Student: What is the phenylalanine in the target's site doing? The target is a carboxypeptidase regulatory-like domain-containing protein from an unclassified Flavobacterium, paired with an 82-residue minibinder.

Target sequence: MFRILLFFLISALSFSQTHTITGVISDAINKPLESANIIAKPLQEKANLKFAIEDNKGRYRLELDKGVKYEITVSYIRFVEEILFLEPNSTFATYDFKLKPTG

Starting binder: MEMVLKLLKIVAEHEKLSEKEIERIVKLIEKLAKKLADDEIDEREARKVLKEAGLDPNLQEAVMFLIKARKQELKEAKKEQQ

A model of the two together, with the target as the first chain:
Amino acid sequence: MFRILLFFLISALSFSQTHTITGVISDAINKPLESANIIAKPLQEKANLKFAIEDNKGRYRLELDKGVKYEITVSYIRFVEEILFLEPNSTFATYDFKLKPTG
Amino acid sequence: MEMVLKLLKIVAEHEKLSEKEIERIVKLIEKLAKKLADDEIDEREARKVLKEAGLDPNLQEAVMFLIKARKQELKEAKKEQQ
Repeated sequence: MFRILLFFLISALSFSQTHTITGVISDAINKPLESANIIAKPLQEKANLKFAIEDNKGRYRLELDKGVKYEITVSYIRFVEEILFLEPNSTFATYDFKLKPTG
Repeated sequence: MEMVLKLLKIVAEHEKLSEKEIERIVKLIEKLAKKLADDEIDEREARKVLKEAGLDPNLQEAVMFLIKARKQELKEAKKEQQ
């Protein structure tokens, strides 16, 4: 009985632990913005901030907690920040961002 | 420093940082980002400074993220001078 309970507990934790979103952050002409900064602020007090930094190909990977709503802010120097409100689920794993330069 | 200050506002509001804590963190960000940009320290050494400054683990990760963002700002500023 212990082995069966542990198996279900481990499986539940694995599915409920995080949702991974990935994507590309680029400028208006689809040029990748290397090292863009991503911060996910949870909309509930007891959840933690999540962070990602875009790689040298403009790709990011962000791990979010299941069942938590986030305000995701994408920032790059001399560009207008982009904000996305997201409650992660199994439906969408990819979010691309196009940033506009500040004027 | 506009980008980093916007990100710090998000962190400070979520972590409920006092004005005194924010001032201390701004100084740490600027100091460590400059040293990282000049290759005087690496990320491991920067994280050690944050731990010794008494920041809890969640705040250490947030501040390290801000330090990397500031390093990026410093790098872009050098490109403009060229």

Tutor: That is Phe51, a loop residue lying against the binder's Ala62 and Phe65 in helix 4. Helix 1 covers neighbouring target residues, including Ile39, Lys41 and Leu49. All structures here are computed, and every effect comes from a prediction about the interface, with nothing measured.

Student: Would the binder hold on more firmly with Glu61Met?

Tutor: No, it is predicted to hold about as firmly. Both side chains only graze the target's Phe51 from helix 4, so the greasier methionine seems to find little to bury.

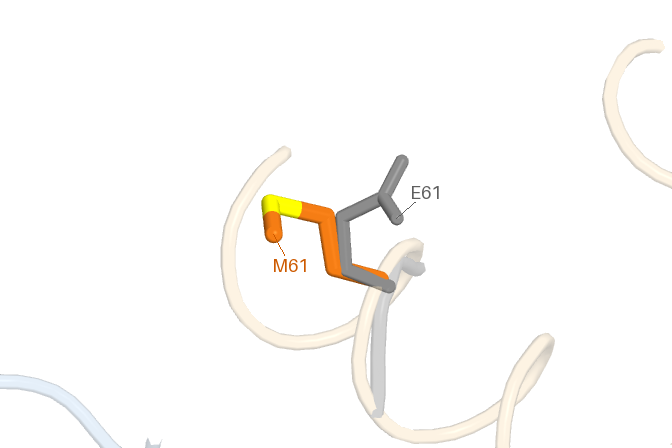
Glu61Met, with no target residue near enough to draw; close-ups show old side chains in gray, new ones in orange and target residues in blue. The close-ups each come from a single predicted structure, whose polar contacts are dashed; the discussion ignores those that don't recur across predictions.

Student: Would His14Glu help or hurt?

Tutor: It hurts badly in the prediction. From helix 1, histidine rests against the target's Pro42, Asn48 and Leu49 and hydrogen-bonds to the Ala47 backbone. Glutamate loses Asn48 and that bond, probably because it cannot donate a hydrogen to a backbone carbonyl.

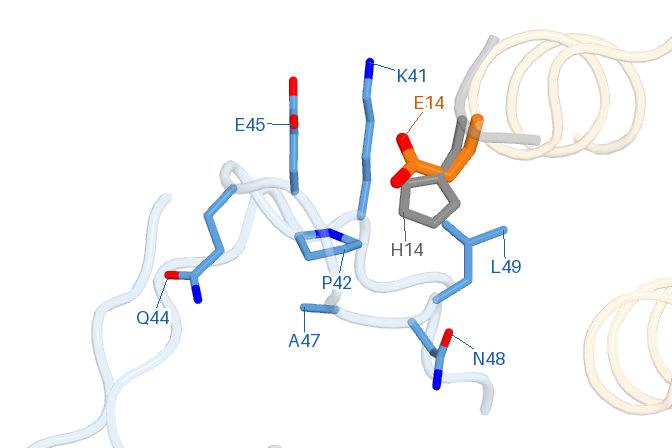
His14Glu beside the target's Pro42, Ala47, Asn48 and Leu49.

Student: What do you anticipate from Glu73Arg?

Tutor: A predicted decline. Either side chain reaches the target's Ile77, but further along helix 4, Glu76 loses Ile77 and Glu80 stops lying against the target's Arg78. A positive charge may be unwelcome near that arginine.

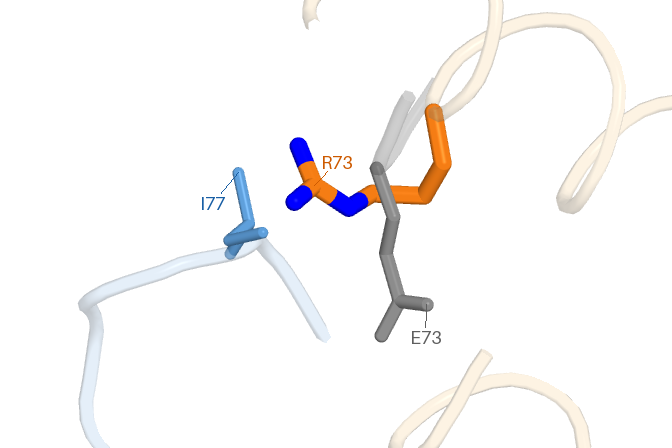
Glu73Arg with the target's Ile77.

Student: Would Phe65Tyr with Gln72Asn beat the incumbent, our best design so far?

Tutor: Probably not; they are predicted to be even. Phe65 lies across the target's Asn37, Ile38, Ile39, Phe51 and Ile53. Tyrosine hydrogen-bonds to the Ile38 backbone but lets go of Ile53. The shorter Asn72 loses glutamine's hydrogen bonds to the target's Asn37 and Ser35 backbone. Gains and losses may cancel, but the pair cannot separate them.

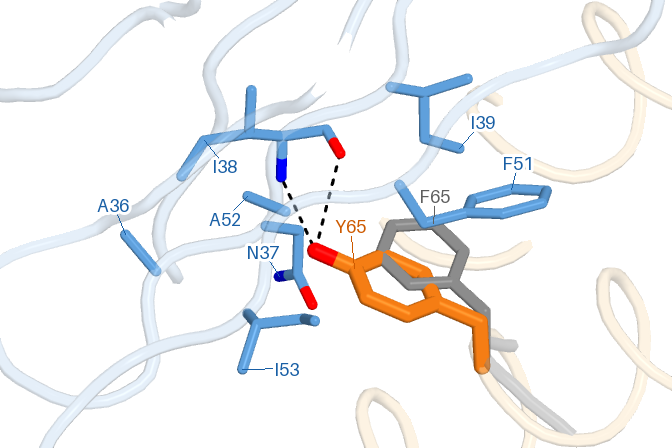
Phe65Tyr among the target's Asn37, Ile38, Ile39, Phe51 and Ile53.

Student: Does Ile10Ser give a firmer hold?

Tutor: No, the predicted hold is far weaker. Isoleucine in helix 1 nestles against Ile39, Lys41 and Thr73 on the target's strands, whereas serine just brushes Lys41. That likely leaves a hydrophobic patch uncovered, which a new salt bridge from binder Lys6 to target Glu81 does not make up for.

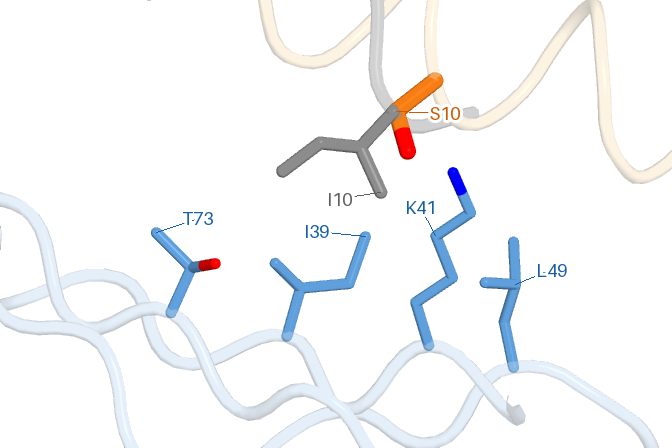
Ile10Ser facing the target's Ile39, Lys41 and Thr73.

Student: Is Ala62Arg a help or a hindrance?

Tutor: A severe hindrance, as modelled. Alanine sits against the target's Phe51. Arginine reaches Leu49 too, but binder Phe65 loses the target's Ile38. I infer that a long, charged side chain crowds a snug, nonpolar spot.

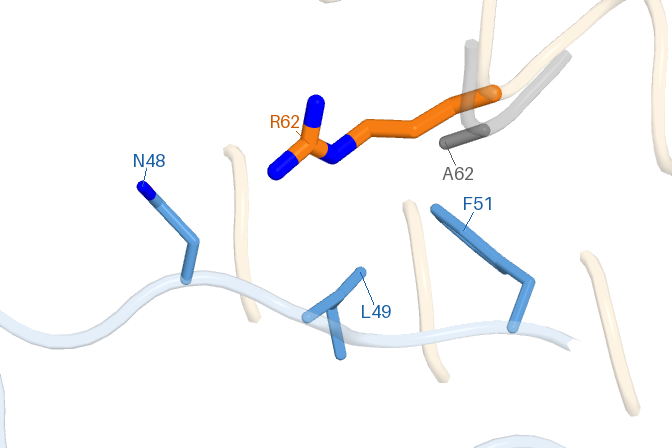
Ala62Arg next to the target's Leu49 and Phe51.

Student: What should I expect from Leu7Trp with Ala62Lys?

Tutor: A steep predicted decline. Originally Leu7 in helix 1 meets the target's Asn37, and Ala62 meets Phe51. This variant cannot be placed reliably, so its contacts are unknown. Both swaps add bulk, and either could be responsible.

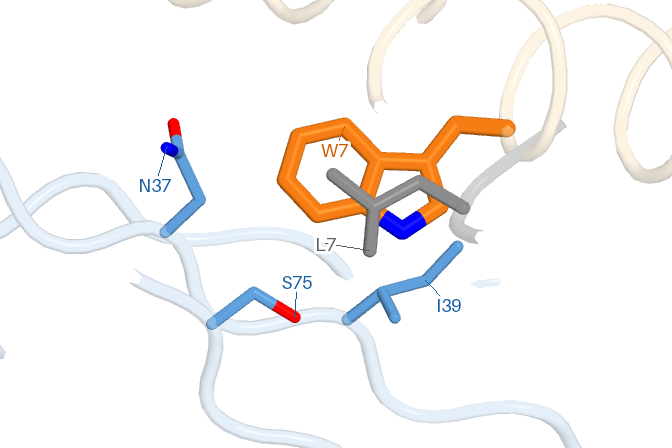
Leu7Trp near the target's Asn37, Ile39 and Ser75.

Student: Would Phe65Arg outdo the incumbent?

Tutor: Probably not; it is predicted to fall far short. Arginine keeps the target's Phe51 and hydrogen-bonds to the Ala52 backbone, but abandons Asn37, Ile38, Ile39 and Ile53. A polar bond seems poor compensation for a ring covering this largely hydrophobic surface.

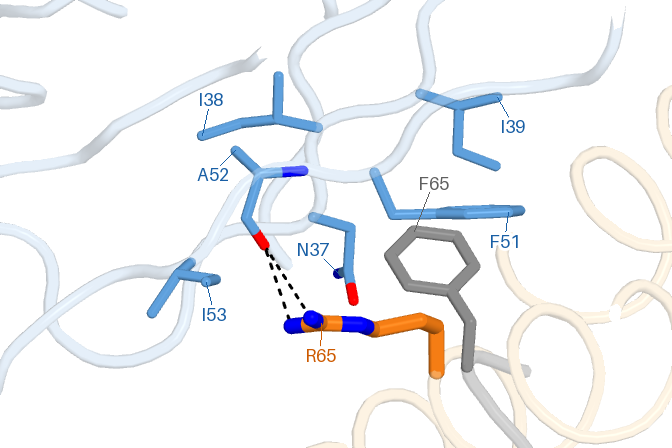
Phe65Arg with the target's Ile39, Phe51, Ala52 and Ile53.

Student: Is the grip firmer with Ala62Ser and Lys68Leu?

Tutor: No, it is expected to be weaker. Serine still meets the target's Phe51, and leucine, also in helix 4, meets Ile53 as lysine does. Those unchanged partners don't explain the drop, and neither swap can be singled out.

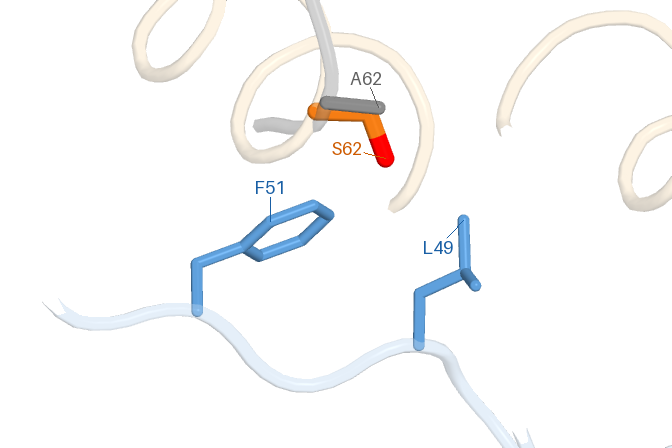
Ala62Ser beside the target's Leu49 and Phe51.

Student: Does Val11Asp help or hurt?

Tutor: The prediction is that it hurts greatly. Valine in helix 1 leans on the target's Leu49, while the aspartate variant has no trustworthy placement. Burying a carboxylate against leucine would mean shedding water without gaining a polar partner, a plausible cause.

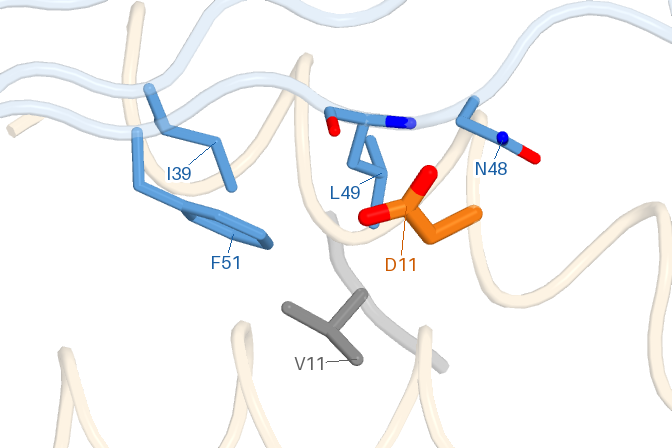
Val11Asp, laid onto the earlier design's pose, near the target's Ile39, Leu49 and Phe51.

Student: What outcome do you foresee for Met3Tyr with Phe65Met?

Tutor: A large computed decline. Tyr3 in helix 1 keeps methionine's contacts with the target's Ser75, Tyr76 and Ile77, adding hydrogen bonds to Asn37 and the Ser75 backbone. Met65 retains Ile39, Phe51 and Ile53 but loses Asn37 and Ile38. Losing the flat ring may be costly, though the tyrosine could share the blame.

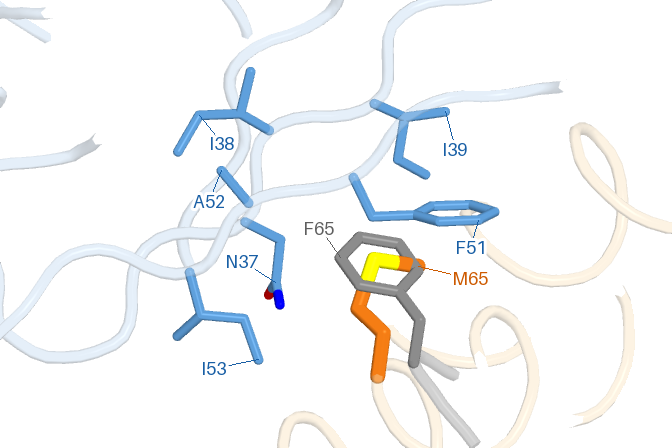
Phe65Met among the target's Asn37, Ile38, Ile39, Phe51 and Ile53.

Student: Could Glu73Met with Glu80Arg overtake the incumbent?

Tutor: Probably not; the prediction puts it behind. Met73 has only a glancing contact with the target's Ile77. Glu80 forms a salt bridge with the target's Arg78, so arginine there brings two positive charges together. Repulsion is plausible, but the swaps are not separated.

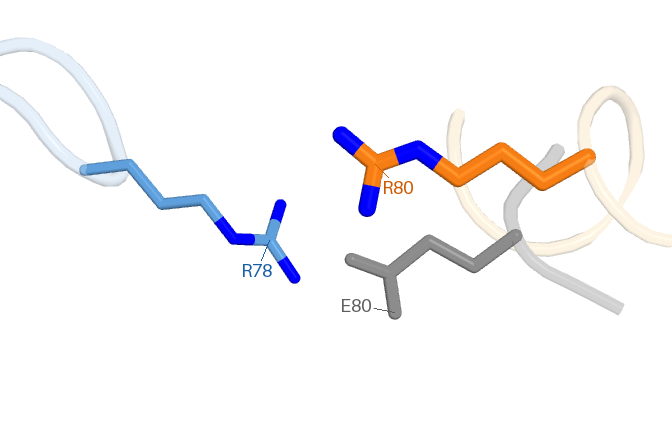
Glu80Arg and the target's Arg78, with the old binder laid onto the new pose.

Student: Does Ala69Leu tighten the hold?

Tutor: No, the modelled hold loosens. Alanine in helix 4 hardly reaches the target's Asn37. Leucine presses against Asn37 and Ile53, but binder Phe65 loses Ile38, suggesting that the added bulk disturbs how the nearby ring sits.

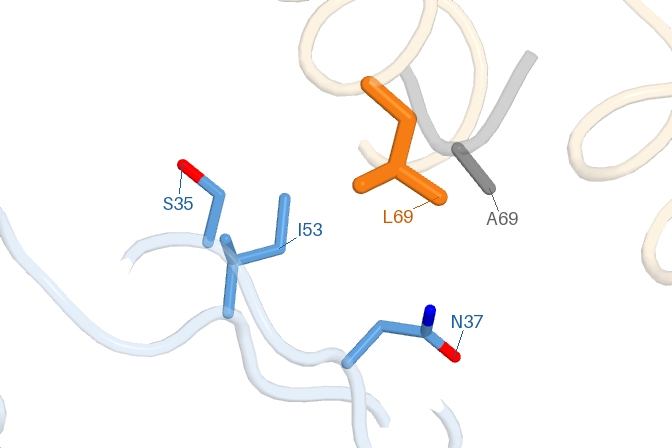
Ala69Leu near the target's Ser35, Asn37 and Ile53.

Student: Would Ala62Met help or hurt?

Tutor: It is predicted to hurt, though less than arginine. Methionine likewise adds the target's Leu49 to Phe51, and binder Phe65 again loses Ile38. Since methionine is uncharged, size itself looks like a problem here.

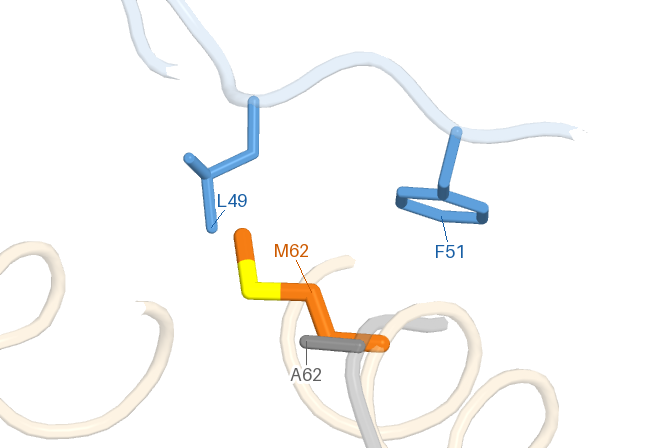
Ala62Met against the target's Leu49 and Phe51.

Student: What do you anticipate for Phe65His with Glu80Arg?

Tutor: A decline in predicted binding. The smaller, more polar histidine keeps the target's Ile39, Phe51 and Ile53 but misses Asn37 and Ile38. Arg80 again puts a like charge beside the target's Arg78. Either change could account for it.

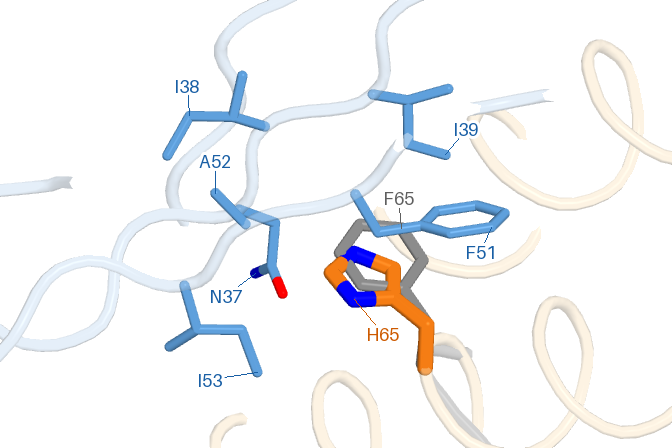
Phe65His with the target's Asn37, Ile38, Ile39, Phe51 and Ile53.

Student: Would Asn58Gln with Glu76Ala beat the incumbent?

Tutor: Most likely yes; it is predicted to bind better, and both swaps carry forward. Asn58 in helix 4 hydrogen-bonds to the target's Asn48. The longer glutamine lies against Asn48 and bonds to the Leu49 backbone instead. Ala76 has less contact with the target's Ile77 than glutamate does. Glutamine's reach may help, but neither swap is tested alone.

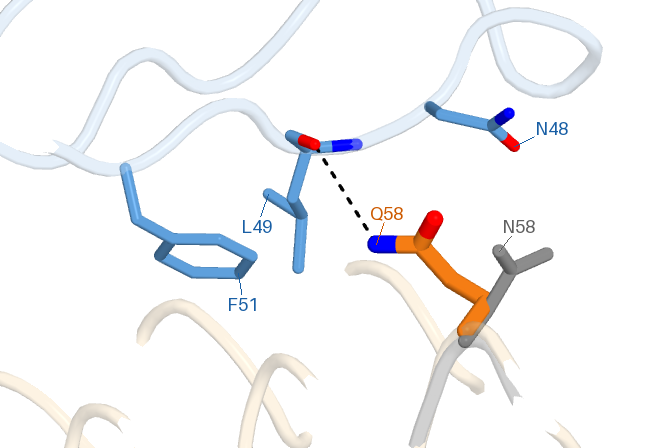
Asn58Gln beside the target's Asn48, Leu49 and Phe51.

Student: Does adding Asp56Asn make that design hold more firmly?

Tutor: No, about as firmly by prediction, so the incumbent stays. Neither side chain in this binder loop keeps a lasting contact with the target. Gln58's bond to the Leu49 backbone disappears, which suggests that bond is not essential.

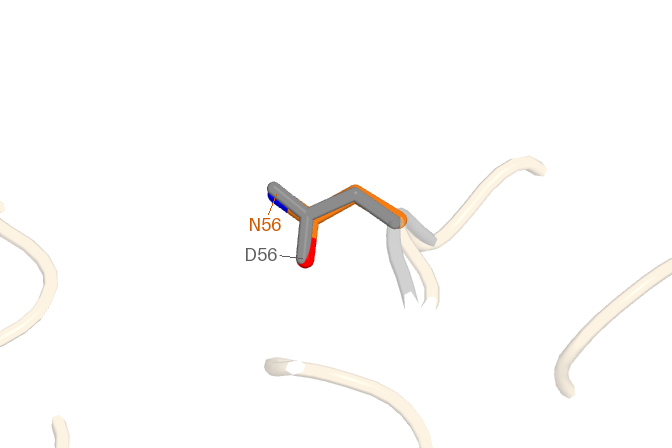
Asp56Asn, with no target residue close enough to draw.

Student: Does Phe65Tyr alone help or hurt the incumbent?

Tutor: It hurts in the model. The hydroxyl allows a hydrogen bond to the target's Ile38 backbone, but position 65 loses Ile53. Binder Ile10 also loses Ile39, though Leu7 gains it, and Gln58 loses its Leu49 bond. Accommodating the hydroxyl may shift the fit. The earlier tie includes Gln72Asn and a different background, so the two aren't directly comparable.

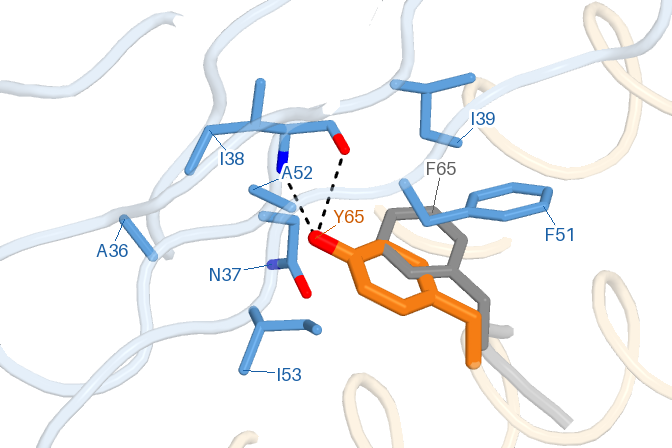
Phe65Tyr alone, among the target's Ile38, Ile39, Phe51 and Ile53.

Student: What would you expect from Glu43Pro?

Tutor: A predicted improvement, so it is kept. Position 43 in helix 3 has no steady contact with the target in either form. Elsewhere, binder Gln72 settles against the target's Tyr76 and Ile77 and hydrogen-bonds to the Ile77 backbone, while lying less closely against Ser35, and Phe65 loses Ile53. Proline restricts the backbone and might adjust how the helices sit, but the contacts don't establish a cause.

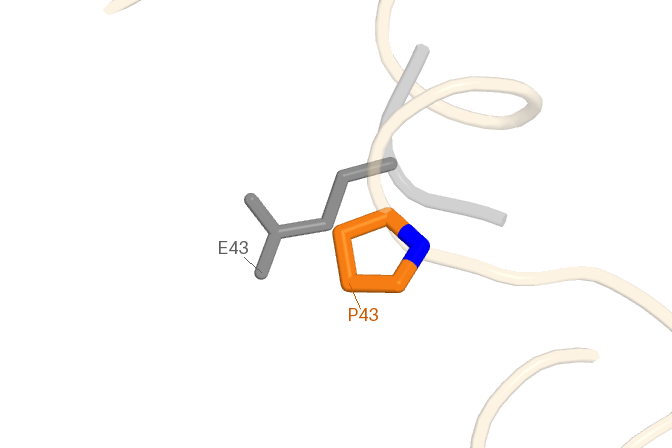
Glu43Pro, with no target residue within drawing range.

Student: Which design is best overall?

Tutor: The one carrying Glu43Pro, Asn58Gln and Glu76Ala. It is predicted to bind far better than the start, with a confidently modelled interface.

Final binder: MEMVLKLLKIVAEHEKLSEKEIERIVKLIEKLAKKLADDEIDPREARKVLKEAGLDPQLQEAVMFLIKARKQELKAAKKEQQ

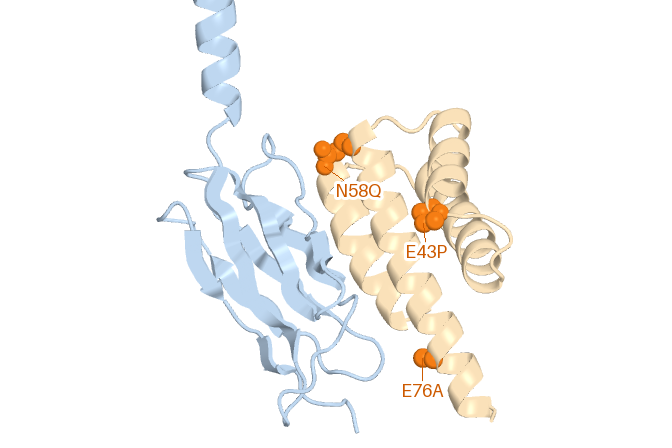
The final complex, with the target pale blue, the binder pale orange and side chains that differ from the start as orange spheres.

Student: So what does this target want from a binder?

Tutor: The predictions favor a nonpolar centre: Ile10 against the target's Ile39, Lys41 and Thr73, Val11 against Leu49, and Phe65 spanning Asn37 through Ile39 and Phe51. They favor small alanines at binder positions 62 and 69, and His14 bonding to the target's Ala47 backbone.

Around that centre, the best model has Met3 against the target's Ser75 through Ile77, Gln58 against Asn48, and Gln72 bonding to Asn37 and the nearby loop backbones. The binder's Glu13, Lys16 and Glu80 pair with the target's Lys41, Glu45 and Arg78 respectively, although those salt bridges are not tested individually. Pro43 is favored, apparently through an indirect effect.

The predictions argue against charged or small polar residues in the nonpolar centre, bulk at 62 or 69 and, more tentatively, positive charge near the target's Arg78. They favor preserving the close fit around Phe65, even when a swap offers an extra hydrogen bond.